Researcher: How does a helical binder grip a site made mostly of loops, where aromatic rings need covering and the hydroxyls and backbone beside them need hydrogen bonds? The target is a bacterial DUF488 domain-containing protein: MSAKNYYTVLTIGHSGLELPRFIDRLQRRGIDLVVDVRSYPYSTFAEWFNRDRIENSLRRQGIEYVFMGSQLGALTEDGRFDYIRREKDHAYQTGISRLLEYAQRYHVAVMSSEGDYRLSHRHHLIAQTLLRLSVNVVHITEDDADENATADLFHSVKEEA

The starting minibinder has 92 residues: MKLFSPEEKLKILDDEKFREIIFKHAKELIKEFGLTEEQAINLVFLAHSQVQEELGEPTPDDEIFAYFDDNFDEVLNEIKEMYRELKKEKEQ

In silico complex, binder last:
Amino acid sequence: MSAKNYYTVLTIGHSGLELPRFIDRLQRRGIDLVVDVRSYPYSTFAEWFNRDRIENSLRRQGIEYVFMGSQLGALTEDGRFDYIRREKDHAYQTGISRLLEYAQRYHVAVMSSEGDYRLSHRHHLIAQTLLRLSVNVVHITEDDADENATADLFHSVKEEA
Amino acid sequence: MKLFSPEEKLKILDDEKFREIIFKHAKELIKEFGLTEEQAINLVFLAHSQVQEELGEPTPDDEIFAYFDDNFDEVLNEIKEMYRELKKEKEQ
């Protein structure tokens, strides 16, 4: 086993991918743990990504699953999208520490809903935090390509709802 | 206004009946405003909290979600207006 000088965390968006294609993307990259960072682990249009169903499907393929949306989801404790406030939340900071513990033991993919990482807190919140901690982050793109995450040039923040 | 904690939201979403009502509204908000699923679901929970506050007395969640379901078009329009107000405040 090689512990690289840096942790590497992958990210993926489930979108409406057919389940075999989603699992294939994970398997080809050797992912053995999915960390679900959706604040609400249910999909309005892709029910096979609802928490219990995706957990069972992944485990049948030898991929562990953990829900961490309460700690790593986009919403602040008061239910708003405010990444500056969220980064300061104790739950979020604890969640990042826990994510890094997983990354020491597993080949981790962080999962959110959006196919395009540029629309997701997985890039604008979590990846930005990890990059500041010198953790390597690789996005699995909508087109099934690997793209290294980079720091936001102008410190972009997802708008609140 | 009393907001749902993350744990309360997850408990509500575990209930298929409540989830279906929430998702019925969320899908239309996604369609109209291009929101993420999380943003749209959050707006529905905020609207629930606003209705709870306007009633001025404790009202069970199932009664409020039943109102959402029974008055779909009216409630959806209220949520849209709430979103427009929130977006306007952010732009200041």

Modeller: All structures and binding changes here are computed predictions, not laboratory measurements. Initially, binder Leu10, Leu13 and Phe23 lie along the target loop from Tyr40 to Thr44, while binder Glu37 hydrogen-bonds to its Ser43 and Thr44. Each variant is compared with the baseline, the best design so far.

Researcher: Is Q39E, V44I, L86I and K90Q a gain or a loss for binding?

Modeller: A predicted loss. Binder Lys90 touches target Glu159 and Glu160 and hydrogen-bonds to the former's backbone; neutral Gln90 lets go, plausibly costing a tether. Binder Glu39 still meets target Phe81, and neither new isoleucine makes lasting contact.

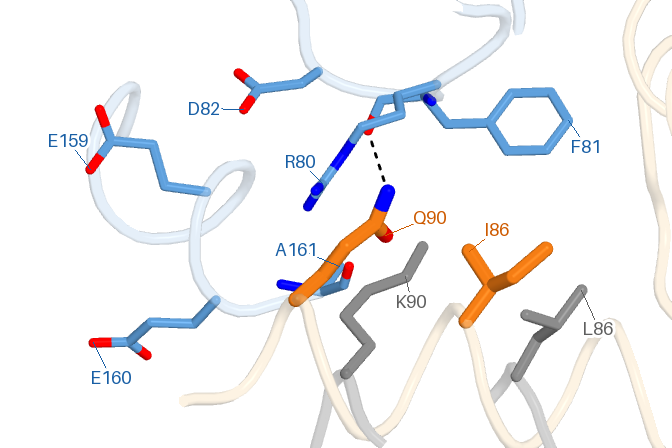
K90Q and L86I near target Phe81, Glu159 and Glu160, with old side chains gray, new ones orange and target residues blue. Dashes in these pictures mark polar contacts in a single prediction; the discussion ignores those that don't recur across predictions.

Researcher: Are L13W, F23T, N42T and L86Y harmful or helpful to the complex?

Modeller: Very harmful, as modelled, leaving no reliable placement. In the baseline, binder Leu13 and Phe23 both touch target Tyr42. Enlarging one and shrinking the other may spoil that fit, though no swap is isolated.

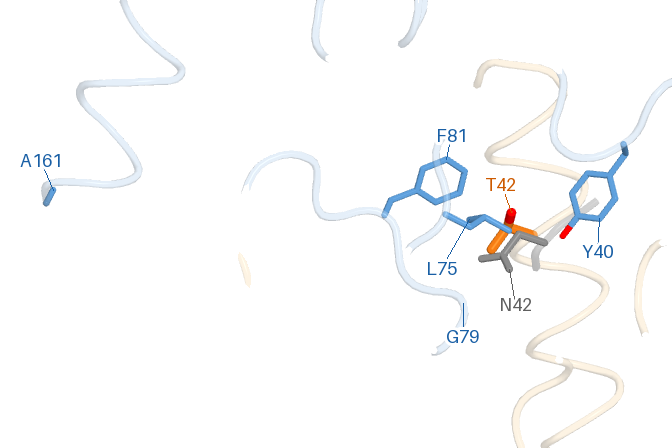
N42T near target Tyr40, Leu75 and Phe81.

Researcher: Tag L13Y, D14W and T36R: better, worse or tie.

Modeller: Far worse in prediction, with the binding position uncertain. Binder Asp14 gives up the carboxylate that hydrogen-bonds to target Tyr42, and two new neighbouring aromatics may crowd that loop.

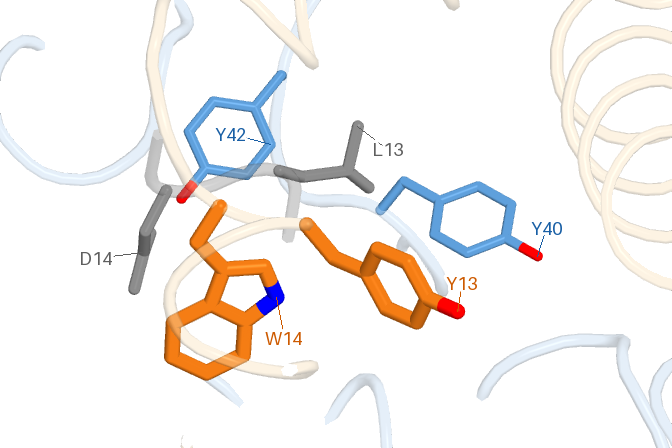
D14W and L13Y, overlaid on the earlier pose, beside target Tyr40 and Tyr42.

Researcher: Do L3R, L13I and D61A leave the target bound more firmly?

Modeller: Yes, more firmly by prediction, so this becomes the baseline. Unlike the leucine it replaces, binder Arg3 reaches target Glu77 and Asp78, an acidic pair suited to its charge, and hydrogen-bonds to the latter's backbone. The binder shifts: its Ile13 meets target Pro41 and Phe67 instead of the tyrosines, and its Asp14 forms a salt bridge with target Arg51. Binder Ala61 stays off the interface. Credit cannot be divided among the swaps.

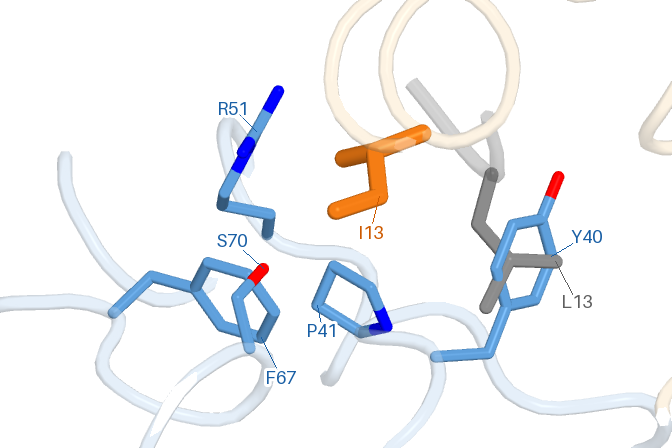
L13I near target Pro41 and Phe67, with the old binder overlaid on the new pose.

Researcher: Is I12L, I30E, E38M and F45S a gain or a loss?

Modeller: A large computed loss, with no dependable arrangement. Methionine cannot replace binder Glu38's hydrogen bonds to target Ser39, and serine lacks the ring that binder Phe45 lays against target Tyr40. Either could matter; both original isoleucines only graze the target.

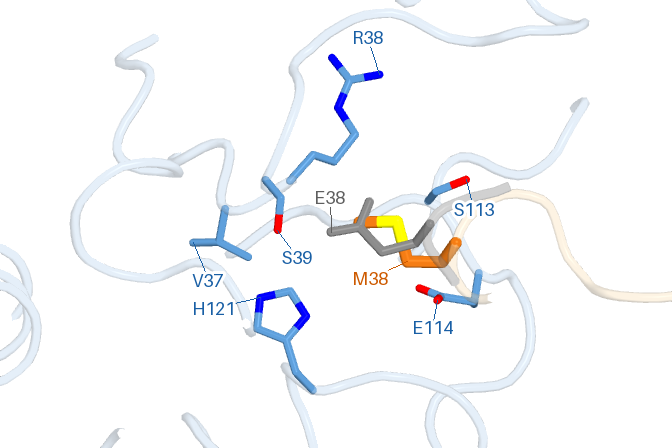
E38M, overlaid on the earlier pose, near target Arg38 and Ser39.

Researcher: Do K9A, D14E and L76I harm or help?

Modeller: They are predicted to harm greatly, and the binder's placement becomes unclear. Lengthening binder Asp14 keeps its charge but might disturb the salt bridge to target Arg51. Binder Lys9 and Leu76 have little or no contact here, so the size of the loss is unexplained.

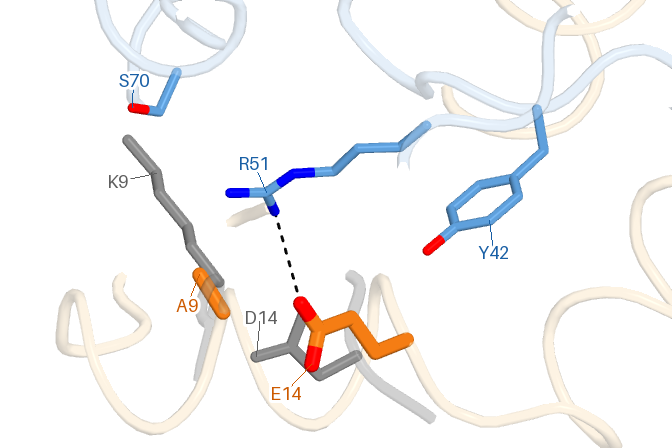
D14E and K9A near target Tyr42, Arg51 and Ser70.

Researcher: Better, worse or tie for I13W, F23Y and N42M?

Modeller: Much worse as modelled, without a trustworthy pose. Tryptophan may be too large where binder Ile13 meets target Pro41 and Phe67. Binder Phe23 also acquires a hydroxyl to accommodate, and binder Asn42 loses the amide that hydrogen-bonds to target Ser39.

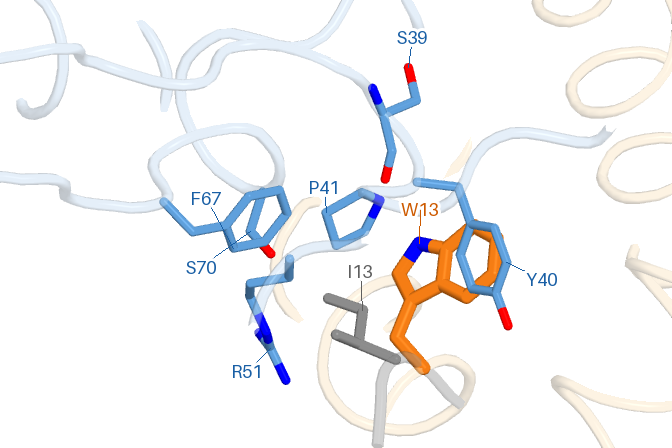
I13W, overlaid on the earlier pose, near target Pro41 and Phe67.

Researcher: Is the target held more firmly with R19Q, E37N and L46V?

Modeller: No, far less firmly, the prediction says, and no clear binding mode emerges. Binder Glu37 hydrogen-bonds to target Ser43, Thr44 and Ser113, a cluster that shorter, neutral asparagine probably cannot span. Replacing binder Arg19 may also uncover target Tyr40 and Tyr42.

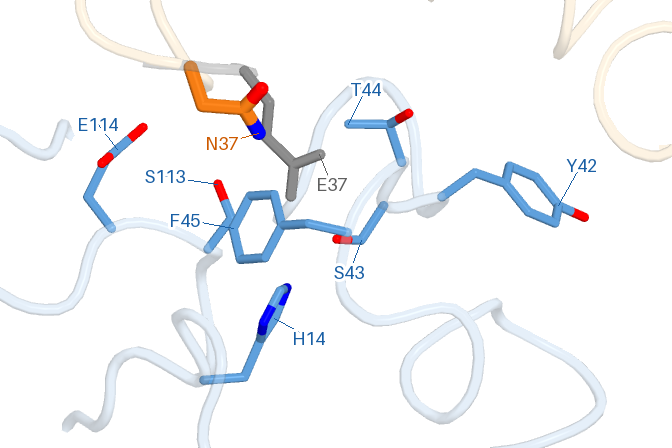
E37N among target Ser43, Thr44 and Ser113.

Researcher: Do F18Y, S49A, Q52R and F72L bring a gain or a loss?

Modeller: A predicted gain, and all four carry forward. None of the new side chains touches the target consistently, so the effect may be indirect. The binder shifts again: its Arg3 now hydrogen-bonds to target Gly79's backbone and rests against target Arg80, despite their like charges. Binder Ile13 leaves target Pro41 and Phe67, and the salt bridge to target Arg51 breaks.

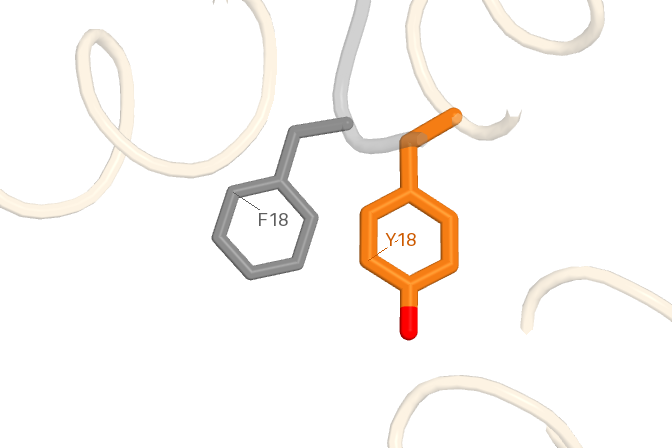
F18Y, with no target residue near enough to draw.

Researcher: Are D14I, E38W and N42Y harmful or helpful?

Modeller: Severely harmful in the computed complex, which has no well-defined pose. Binder Asp14, Glu38 and Asn42 hydrogen-bond to target Tyr42, Ser39 and Tyr40 respectively. Greasier, bulkier replacements probably sacrifice those bonds and crowd the loop.

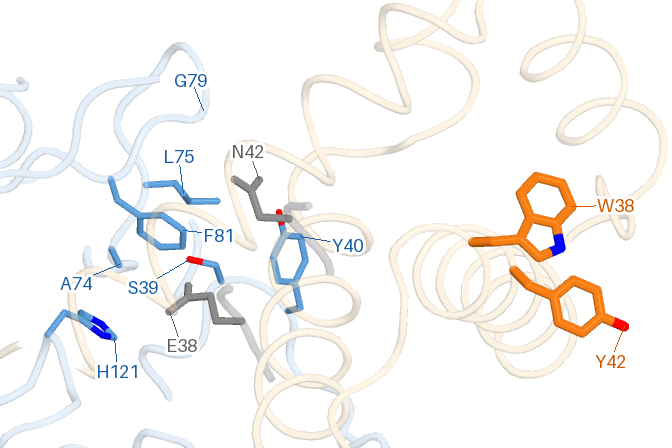
E38W and N42Y, overlaid on the earlier pose, near target Ser39, Tyr40 and Phe81.

Researcher: Which tag fits R3L, K9Q and Y67K: better, worse or tie?

Modeller: Roughly a predicted tie, so the baseline stays. Binder Leu3 still touches target Arg80, losing the backbone hydrogen bond but also the charge repulsion, which may cancel out. Binder Gln9 preserves lysine's hydrogen bond to target Tyr40, and binder Lys67 is outside the interface.

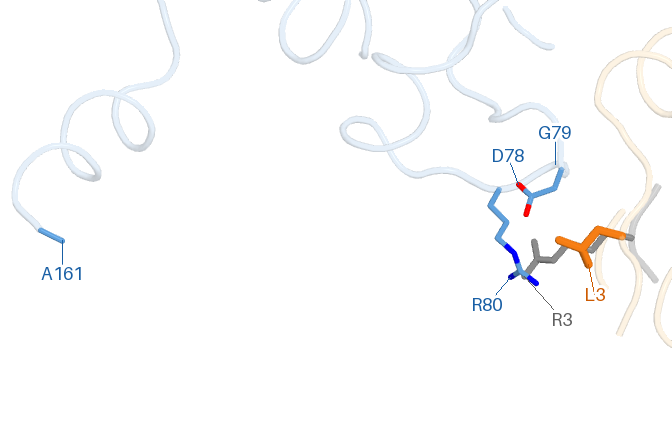
R3L beside target Asp78, Gly79 and Arg80.

Researcher: Do K9F, L10N and D14L give a firmer hold?

Modeller: No, a much weaker one is expected. The binder moves, and its polar Asn10 abandons target Pro41 and Phe67, a nonpolar patch that suits leucine. Binder Phe9 and Leu14 cannot supply the former side-chain hydrogen bonds to the target's tyrosines. The polarity seems mismatched in both directions.

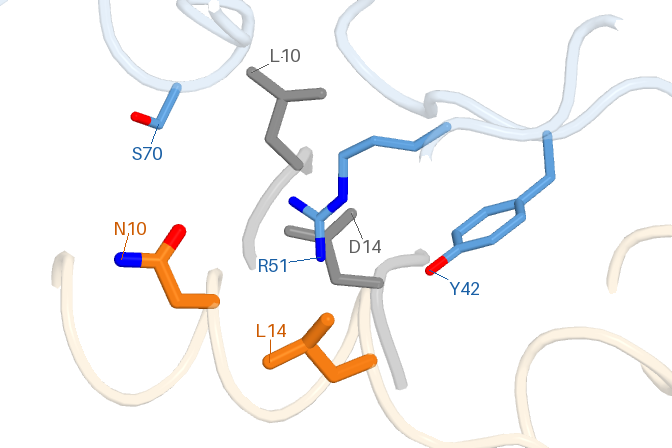
L10N and D14L near target Tyr42, Arg51 and Ser70, with the old binder overlaid on the new pose.

Researcher: Gain or loss for K9A, D14E and H48A?

Modeller: A modelled gain, giving a new baseline. Binder Ala9 only brushes target Tyr40, and binder Glu14 lies against target Tyr42; both earlier hydrogen bonds go. Binder Ala48 makes no lasting contact, while Arg3 settles against target Gly79. These contacts hardly explain the gain. K9A and D14E also appear in the large loss with L76I, so the third swap or the different baseline presumably matters.

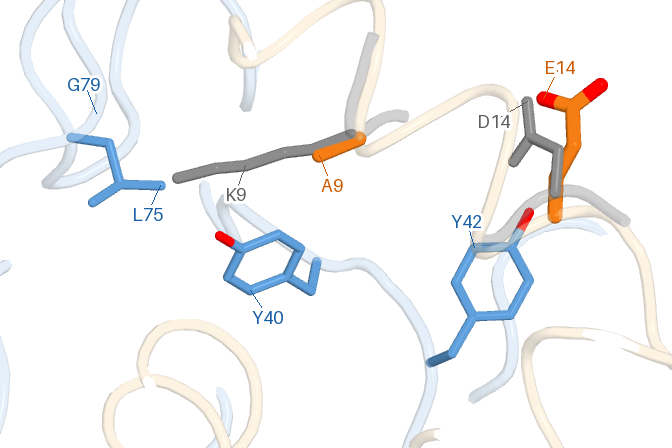
K9A and D14E near target Tyr40 and Tyr42.

Researcher: Do P6H, R19S and Q39F help or harm the complex?

Modeller: They harm it, by prediction. Binder Pro6 touches target Glu77; histidine there hydrogen-bonds to the backbone of target Ser39 and Glu77, and binder Phe39 covers target Phe81. But binder Ser19 loses arginine's contact with target Tyr42, and binder Phe23 and Glu38 lose some packing. Those losses may outweigh the additions.

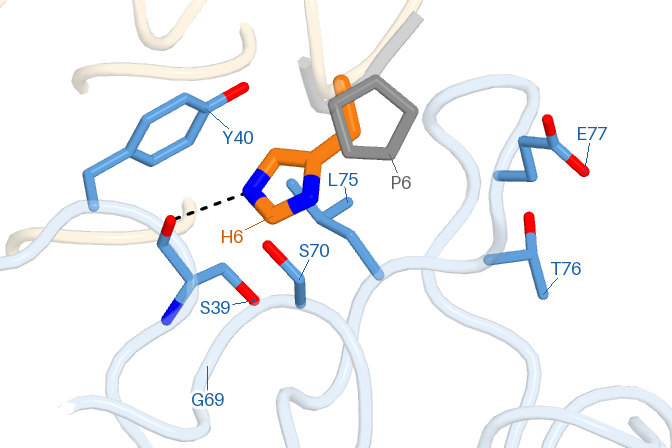
P6H near target Ser39, Ser70 and Glu77.

Researcher: Tag P6H, L10G, E14Y and Y83K: better, worse or tie.

Modeller: Far worse, as computed. Binder Gly10 has no side chain for target Pro41 and Phe67, and may loosen its helix. The binder shifts, and its Arg3 releases target Gly79's backbone and Arg80. Binder His6 reaches target Arg51 and Phe67, and binder Tyr14 stays on target Tyr42, apparently without compensating.

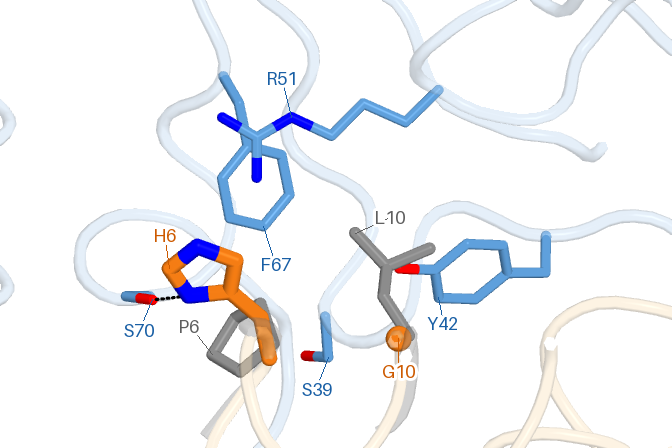
P6H and L10G near target Tyr42, Arg51 and Phe67, with the old binder overlaid on the new pose.

Researcher: Which design is best overall?

Modeller: The one carrying L3R, K9A, L13I, D14E, F18Y, H48A, S49A, Q52R, D61A and F72L, predicted to bind far better than the start, with a confidently modelled interface: MKRFSPEEALKIIEDEKYREIIFKHAKELIKEFGLTEEQAINLVFLAAAQVREELGEPTPADEIFAYFDDNLDEVLNEIKEMYRELKKEKEQ

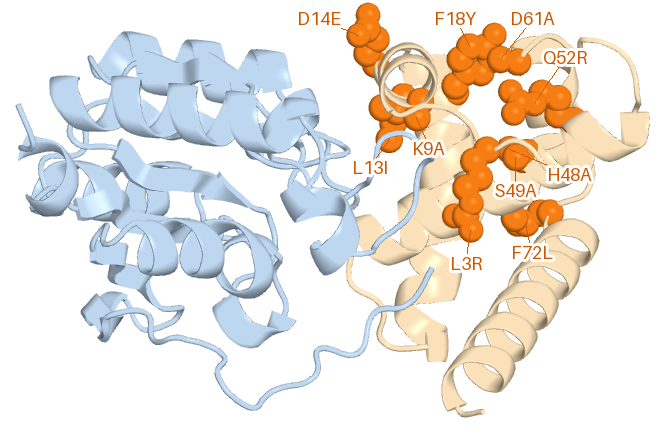
The final complex, with the target pale blue, the binder pale orange and side chains changed from the start as orange spheres.

Researcher: What does this target want from a binder?

Modeller: The predictions favor aliphatic side chains at binder positions 10 and 13: leucine against target Pro41 and Phe67, isoleucine against target Tyr40 and Tyr42. Binder Glu14, Arg19, Phe23, Ile41 and Phe45 further cover those tyrosines. They also favor polar partners: binder Glu37 for target Ser43, Thr44 and Ser113, binder Glu38 for target Ser39, and binder Asn42 for target Tyr40. Binder position 3, beside target Arg80, seems to accept arginine or leucine.

They disfavor aromatics at binder positions 13 and 14, a tiny or polar residue at 10, shortening Arg19, and replacing the hydrogen-bonding trio at 37, 38 and 42. Because the swaps come in groups, each preference remains an inference.